The target was a YlxR domain-containing protein from Bacillota.

Target sequence: MKNFPKETRTCIACKSKKDKNDCIRIAKLNNGEIYVDEESKLGGRGVYICQENTCIKKVISKNLLNKSFKINVKKDIYDHISERIQ

Starting nanobody, numbered sequentially along its chain: QVQLQESGGGLVQAGGSLRLSCAASGRTDSIYIMGWYRQAPGKERELVATILRDKFPYYADSVRGRFTIARDNAKNTVYLQMNSLNPEDTAVYYCNALVLVGEGRGYEHYWGQGTQVTVSS

A model of the two together, with the target as the first chain:
């Protein structure tokens, strides 16, 4: 019987499984609004990005949130994520 | 039911400072994100700053380094300290609260009435 590691998520950039708490969660709510959900308390659909600079840069440069959510994600969300780049 | 009341807007010379306040009342225990948005004449409403709880601020590029958002959860109040103001900061500033409902499965936005900030050259 396959067991999932406790509280892991797949990063949308590198496809590696990471501890949920080591990822940035981006939430898409039922009304289409998108937030950087720092405490992971919003519902909706979540995507996860590990906090490696290369992954964050890839999400921004390739518009991976647009692809993942299948909508045009506003620049201010990408700008918010970019603050995590060292 | 959350009510938001802004204060602190006004007229100021370029280079000056203002501090906006937004007091929340009603069902404030479920407020997750508070923030400030602004709308200048002829422009779309734009994000200025948000804060998640009292810990995770975010700023639009146009205000980063000049504006500071802070939230006092005990008073259910969010503040926007605006320094080094320039005429392009002229706008109506709106407070917003994102409230978790249904045990976090839903959410609602609440908006204040807005407060005018005018920066003269």
């Amino acid at each position: 019987m396959k067991n999932f590691p406790k509280e892991t998520r797949t990063c949308i950039a590198c496809k590696s499984k990471k501890d949920k708490n080591d990822c940035i969660r981006i939430a898409k709510l039922n009304n289409g609004e998108i937030y950087v959900d720092e405490e992971s308390k919003l519902g909706g659909r979540g995507v996860y990005i590990c906090q490696e600079n290369t992954c964050i840069k890839k999400v921004i440069s390739k518009n991976l949130l647009n692809k993942s959510f299948k909508i045009n994600v506003k620049k201010d969300i990408y700008d918010h994520i970019s603050e995590r780049i060292q | 039911q959350v009510q938001l009341q802004e204060s602190g807007g006004g007229l100021v010379q370029a280079g000056g400072s203002l501090r906006l306040s937004c007091a929340a009342s009603g069902r404030t225990d479920s407020i997750y994100i508070m923030g400030w948005y602004r709308q200048a004449p002829g422009k779309e409403r734009e994000l200025v700053a948000t804060i998640l709880r009292d810990k995770f601020p975010y700023y639009a590029d146009s205000v980063r380094g000049r504006f500071t958002i802070a939230r006092d959860n005990a008073k259910n109040t969010v503040y926007l300290q605006m320094n080094s103001l320039n005429p392009e900061d002229t706008a109506v500033y709106y407070c917003n609260a994102l409230v978790l409902v249904g045990e976090g499965r839903g959410y609602e936005h609440y908006w204040g009435q807005g407060t005018q900030v005018t920066v003269s050259s």

All structures and effects on binding described here came from computational prediction, not laboratory measurement.

## Step 1: Position 32

Mutating the binder's tyrosine 32 to leucine gave a predicted interface likely worse than the parent sequence's. In CDR1, Tyr32 had hydrogen-bonded to the target's Asp37 and the backbone of Glu39 and Lys41, while resting against Glu39, Lys41 and Leu42. Leucine's side chain cannot hydrogen-bond, a plausible reason why no reliable pose emerged.

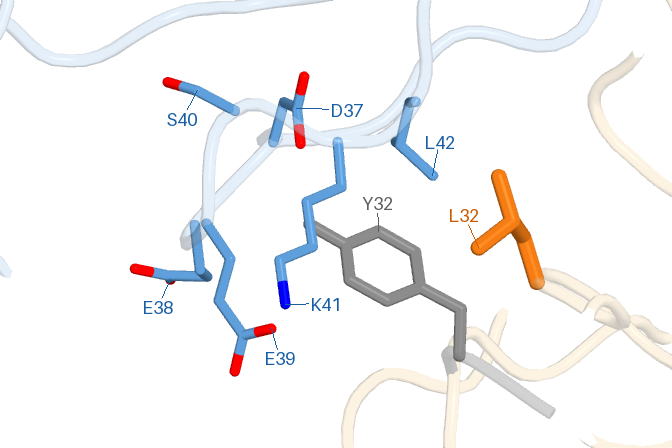
Tyrosine 32 to leucine beside target residues Asp37 to Leu42, with the old side chain gray, the new one orange and the target blue. Here and below, any dashes link polar atoms that lie close in one sampled model; some don't hold up in repeat predictions, and the text doesn't count them.

## Step 2: Position 32 again

For tyrosine 32 to asparagine, the expected effect on affinity was detrimental, and the pose was again uncertain. Asparagine can hydrogen-bond but is short, suggesting that this target loop also called for tyrosine's reach and broad ring.

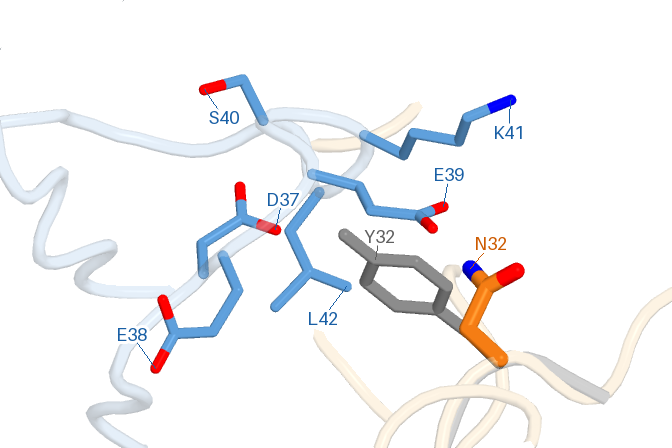
Tyrosine 32 to asparagine, overlaid on the parent pose near target residues Asp37 to Leu42.

## Step 3: Position 33

The verdict on isoleucine 33 to glutamate was reduced predicted binding. Ile33, in CDR1, had lain against the target's Tyr35. The variant had no dependable pose, but a carboxylate was probably a poor substitute for hydrocarbon beside that ring.

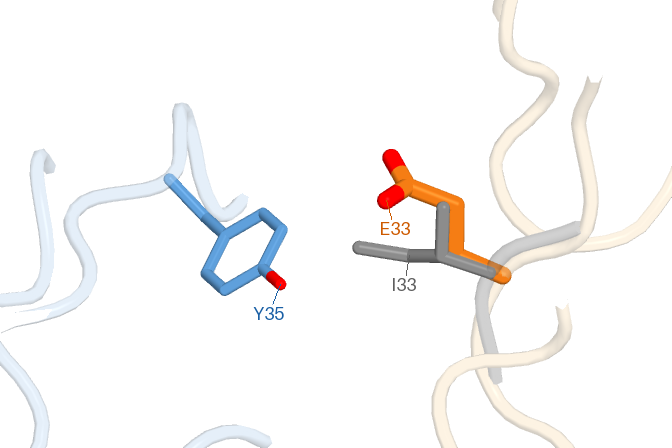
Isoleucine 33 to glutamate, overlaid on the parent pose near target Tyr35.

## Step 4: Position 52

Leucine 52 to aspartate was modelled as weaker than the parent sequence. This CDR2 leucine had touched the target's Glu38 and Glu39. Adding negative charge beside two glutamates may have caused repulsion, though the variant could not be placed with confidence.

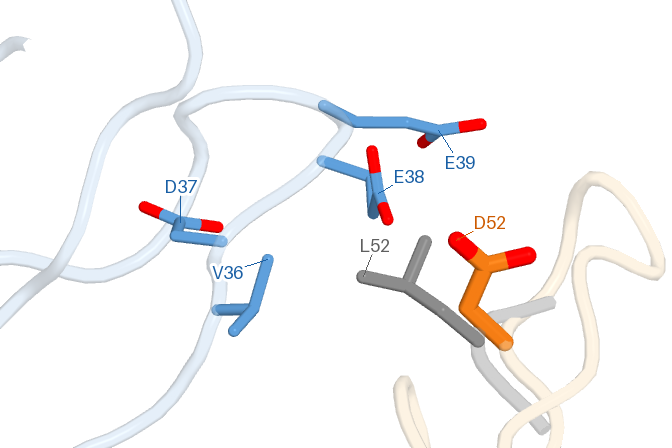
Leucine 52 to aspartate, overlaid on the parent pose near target Glu38 and Glu39.

## Step 5: Position 107

With tyrosine 107 to methionine, the predicted interface was likely far better than the parent sequence's. In CDR3, Tyr107 had contacted the target's Leu29 and Asn31, hydrogen-bonding to the latter. Met107 kept Leu29 and reached Leu42 and Gly43, so a flexible, nonpolar chain seemed to suit this leucine patch.

The pose also shifted. The binder's framework residues Tyr37 and Leu47 met target Glu33, with Tyr37 forming a hydrogen bond, while binder Leu52 left Glu38 and Glu39. This variant became the parent sequence.

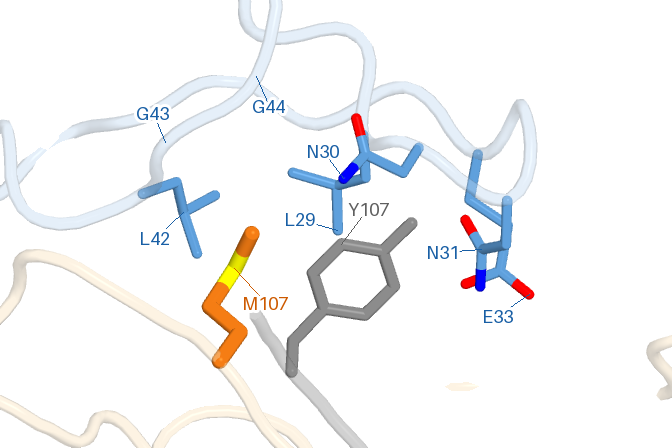
Tyrosine 107 to methionine among target Leu29, Asn31, Leu42 and Gly43.

## Step 6: Positions 33 and 56

Together, isoleucine 33 to tryptophan and phenylalanine 56 to tyrosine had a strongly detrimental predicted effect on affinity. Ile33 had sat against target Tyr35, and Phe56, in CDR2, against target Glu38 and His80. Both replacements were larger and might have crowded the interface, but no trustworthy pose emerged and neither could be blamed alone.

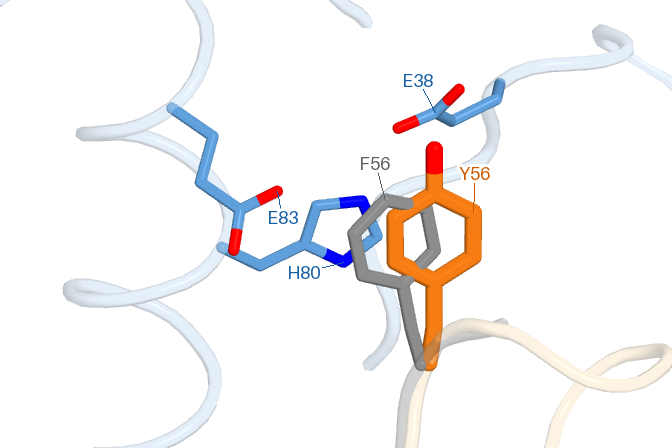
Phenylalanine 56 to tyrosine, overlaid on the parent pose near target Glu38, His80 and Glu83.

## Step 7: Positions 32 and 104

For tyrosine 32 to arginine with glycine 104 to serine, the computed verdict was greatly reduced binding. Arg32 traded tyrosine's packing on target Glu39 and Leu42 for a salt bridge to Glu39, but came close to the positive Lys41. The binder's Arg53 switched its own bridge from Glu39 to Glu38. In CDR3, Gly104 had grazed Lys41, whereas serine made no lasting contact. Either mutation could have been responsible.

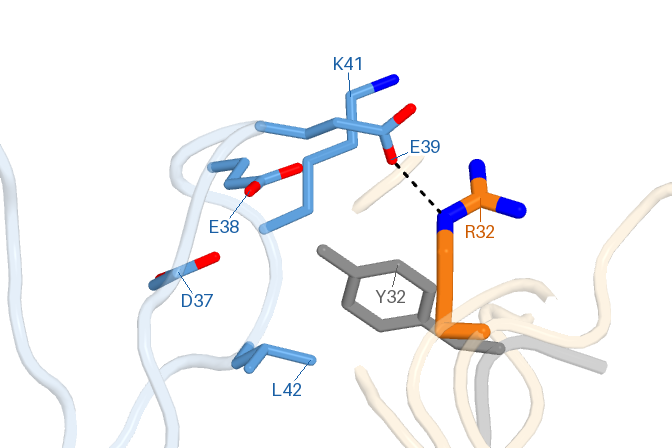
Tyrosine 32 to arginine beside target Glu39, Lys41 and Leu42.

## Step 8: Positions 57 and 98

Proline 57 to threonine plus leucine 98 to tyrosine was predicted to bind more strongly than the parent sequence. Position 57, in CDR2, only brushed target Asp76 before and after. In CDR3, Leu98 had scarcely reached target Leu29 and Leu42, while Tyr98 packed against both and hydrogen-bonded to the Leu42 backbone. The contacts pointed toward tyrosine, although this step could not separate the two mutations. Both were carried forward.

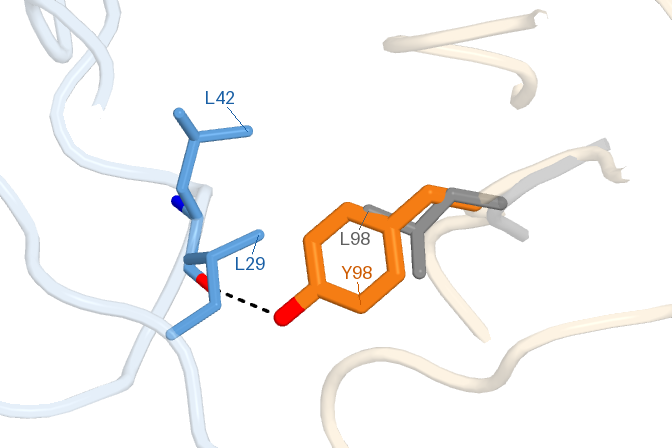
Leucine 98 to tyrosine beside target Leu29 and Leu42.

## Step 9: Positions 58 and 98

Combining tyrosine 58 to lysine with tyrosine 98 to isoleucine left the modelled interface likely far worse than the parent sequence's. Tyr58, in CDR2, had packed against target Tyr35, Asp76 and Ile77 and hydrogen-bonded to His80. Lys58 kept that packing and lost the His80 bond, gaining a salt bridge to Glu33 and a bond to the Ile34 backbone. Binder Tyr37 lost its hold on Glu33, and Ile98 only skimmed Leu29 and Tyr35. The new bonds apparently did not repay these losses.

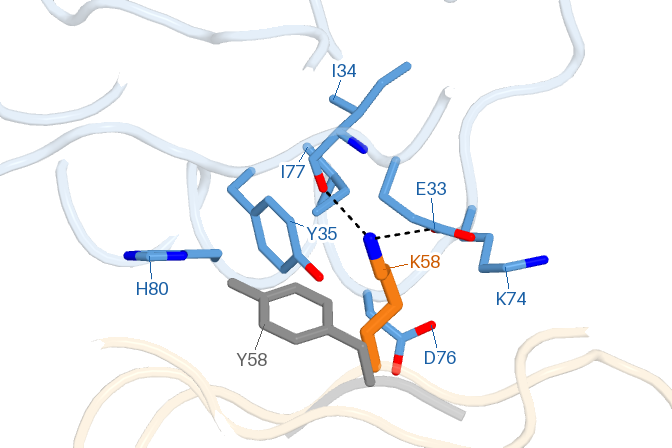
Tyrosine 58 to lysine among target Glu33, Tyr35, Asp76, Ile77 and His80.

## Step 10: Position 50

The expected effect of threonine 50 to arginine on affinity was severely detrimental. Thr50, in CDR2, had both packed against and hydrogen-bonded to target Tyr35. Arginine gave no convincing pose, perhaps because it was too long for a spot that threonine already filled.

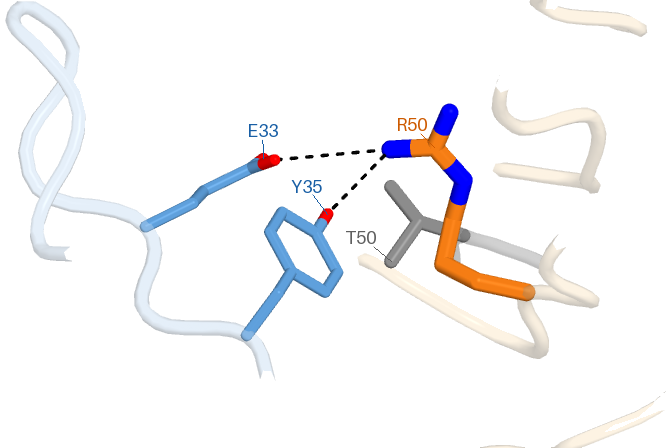
Threonine 50 to arginine beside target Glu33 and Tyr35.

## Step 11: Positions 56 and 57

Phenylalanine 56 to glutamine with threonine 57 to serine drew a verdict of much reduced predicted binding. Phe56 had rested on the target helix at His80 and Glu83. Gln56 kept His80 but turned toward the strand at Tyr35 and Val36, bonding to the Val36 backbone, while Ser57 just touched Tyr35. The pose shifted, and binder Tyr37 left Glu33 for Asn31. The ring may have steadied the earlier arrangement, though serine's share was unknown.

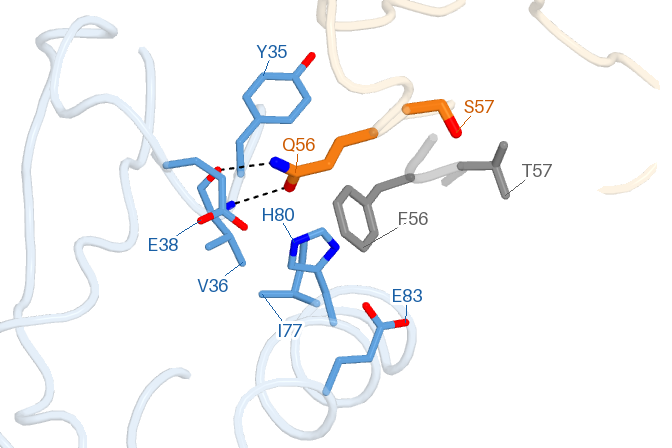
Phenylalanine 56 to glutamine and threonine 57 to serine near target Tyr35, Val36, His80 and Glu83.

## Step 12: Positions 53 and 57

Arginine 53 to histidine with threonine 57 to asparagine was computed to be weaker than the parent sequence. Arg53, in CDR2, had formed a salt bridge with target Glu39, which the shorter, mostly neutral histidine hardly reached. Asn57 brushed Asp76 as threonine had. The lost bridge was a plausible cause, but was not tested alone.

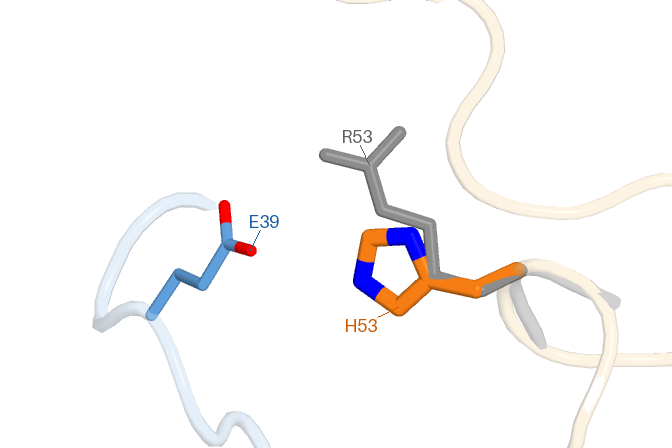
Arginine 53 to histidine beside target Glu39.

## Step 13: Position 98

Tyrosine 98 to phenylalanine produced a predicted interface likely much worse than the parent sequence's. Removing only the hydroxyl cost both the hydrogen bond to target Leu42 and the packing against it, leaving just Leu29. Binder Ile33 also lost Leu42, and Tyr32 lost Lys41. The hydroxyl therefore seemed to secure this target loop against the binder.

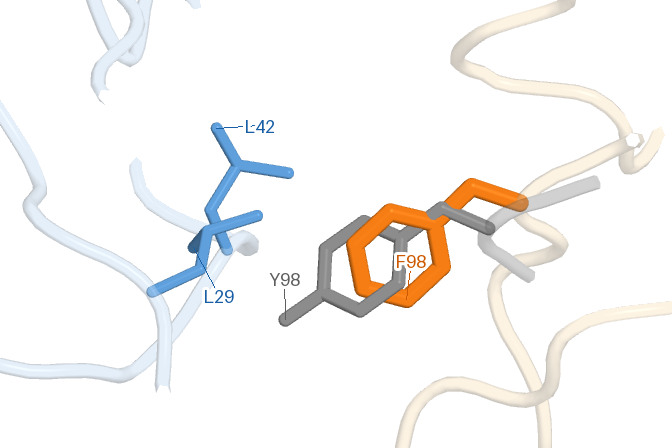
Tyrosine 98 to phenylalanine beside target Leu29 and Leu42.

## Step 14: Positions 58 and 98

For tyrosine 58 to tryptophan with tyrosine 98 to arginine, the modelled effect on affinity was strongly detrimental. The binder adopted a different pose. Trp58 kept target Asp76 and bonded to Asp79, but gave up Tyr35, Ile77 and His80. Arg98 bonded to Tyr35 and abandoned both target leucines. With both tyrosines replaced, the loss could not be assigned to either.

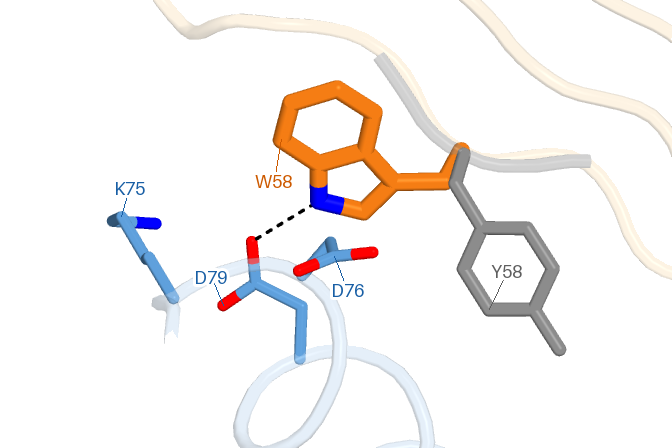
Tyrosine 58 to tryptophan near target Asp76 and Asp79, with the parent binder overlaid on the new pose.

## Step 15: Positions 52 and 57

The prediction for leucine 52 to valine with threonine 57 to asparagine was reduced binding. Leu52 had lightly touched target Val36 and His80, whereas Val52 packed against Tyr35. Asn57 stayed marginal at Asp76. Elsewhere, binder Tyr98 lost its bond to Leu42 and Phe56 left Glu83. Those losses may have mattered, but the local contacts did not explain them.

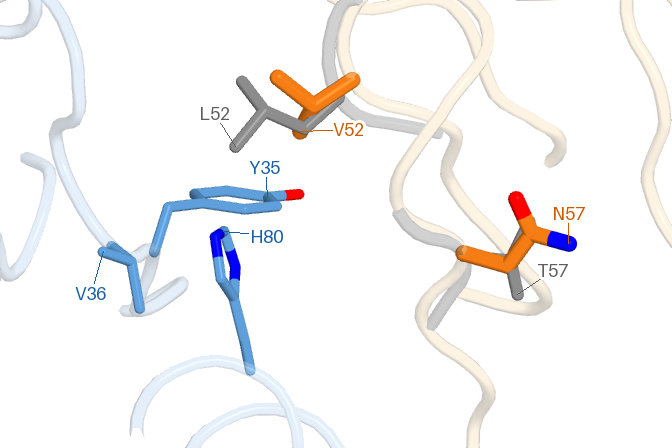
Leucine 52 to valine and threonine 57 to asparagine, with target Tyr35, Val36 and His80.

## Step 16: Position 54

Aspartate 54 to serine was predicted to be stronger than the parent sequence. Asp54, in CDR2, had made no stable target contact, while Ser54 hydrogen-bonded to target Glu38. A neutral donor probably suited this acidic loop better than another negative charge. Binder Tyr58 also gained a bond to the Val36 backbone, and Tyr59 a backbone bond to Asp76. The mutation was kept.

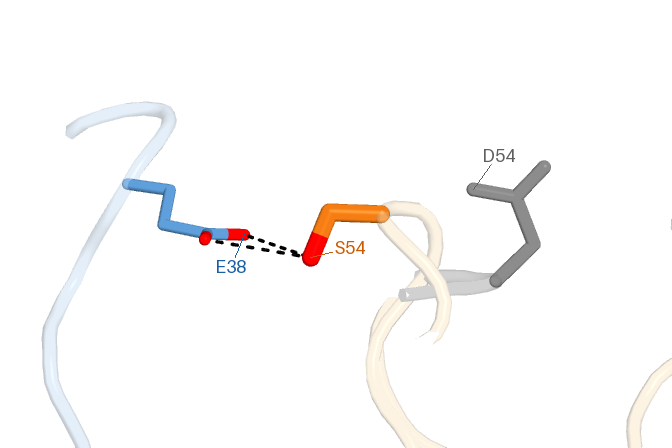
Aspartate 54 to serine beside target Glu38, with the parent binder overlaid on the new pose.

## The final design and what the target wanted

The best design combined aspartate 54 to serine, proline 57 to threonine, leucine 98 to tyrosine and tyrosine 107 to methionine. Its interface was confidently modelled, and its predicted binding was far better than the starting nanobody's.

Final sequence: QVQLQESGGGLVQAGGSLRLSCAASGRTDSIYIMGWYRQAPGKERELVATILRSKFTYYADSVRGRFTIARDNAKNTVYLQMNSLNPEDTAVYYCNAYVLVGEGRGMEHYWGQGTQVTVSS

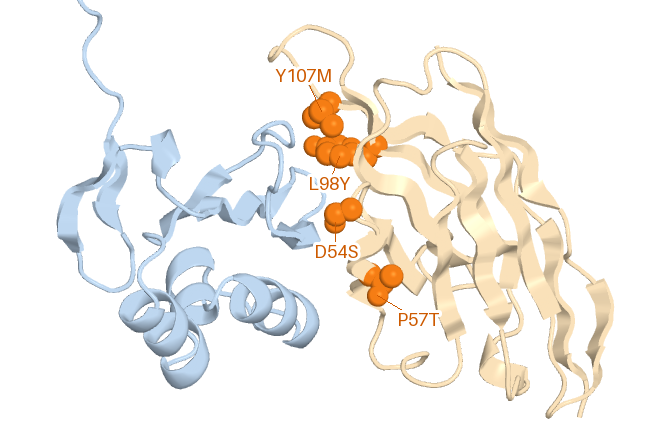
The final complex, with the target pale blue, the binder pale orange and the mutated side chains as orange spheres.

At the target's Leu29 and Leu42 patch, the predictions favored methionine at binder position 107 and tyrosine at 98, whose hydroxyl reached the target backbone. Along the strand bearing Glu33 and Tyr35, they favored keeping binder Ile33, the compact Thr50 and the hydrogen-bonding Tyr37, though the last was never varied.

The target's Glu38 and Glu39 loop suited tyrosine at binder position 32, an uncharged residue at 52 and a small neutral donor at 54. Arg53 supplied a salt bridge there, and Phe56 and Tyr58 covered the helix from Asp76 to Glu83, although these three were only changed alongside other mutations.

The predictions argued against acidic residues at binder positions 33, 52 and 54, arginine at 50, shorter side chains at 32, and removing the hydroxyl at 98. They also gave no support to trading an interface tyrosine for a new salt bridge.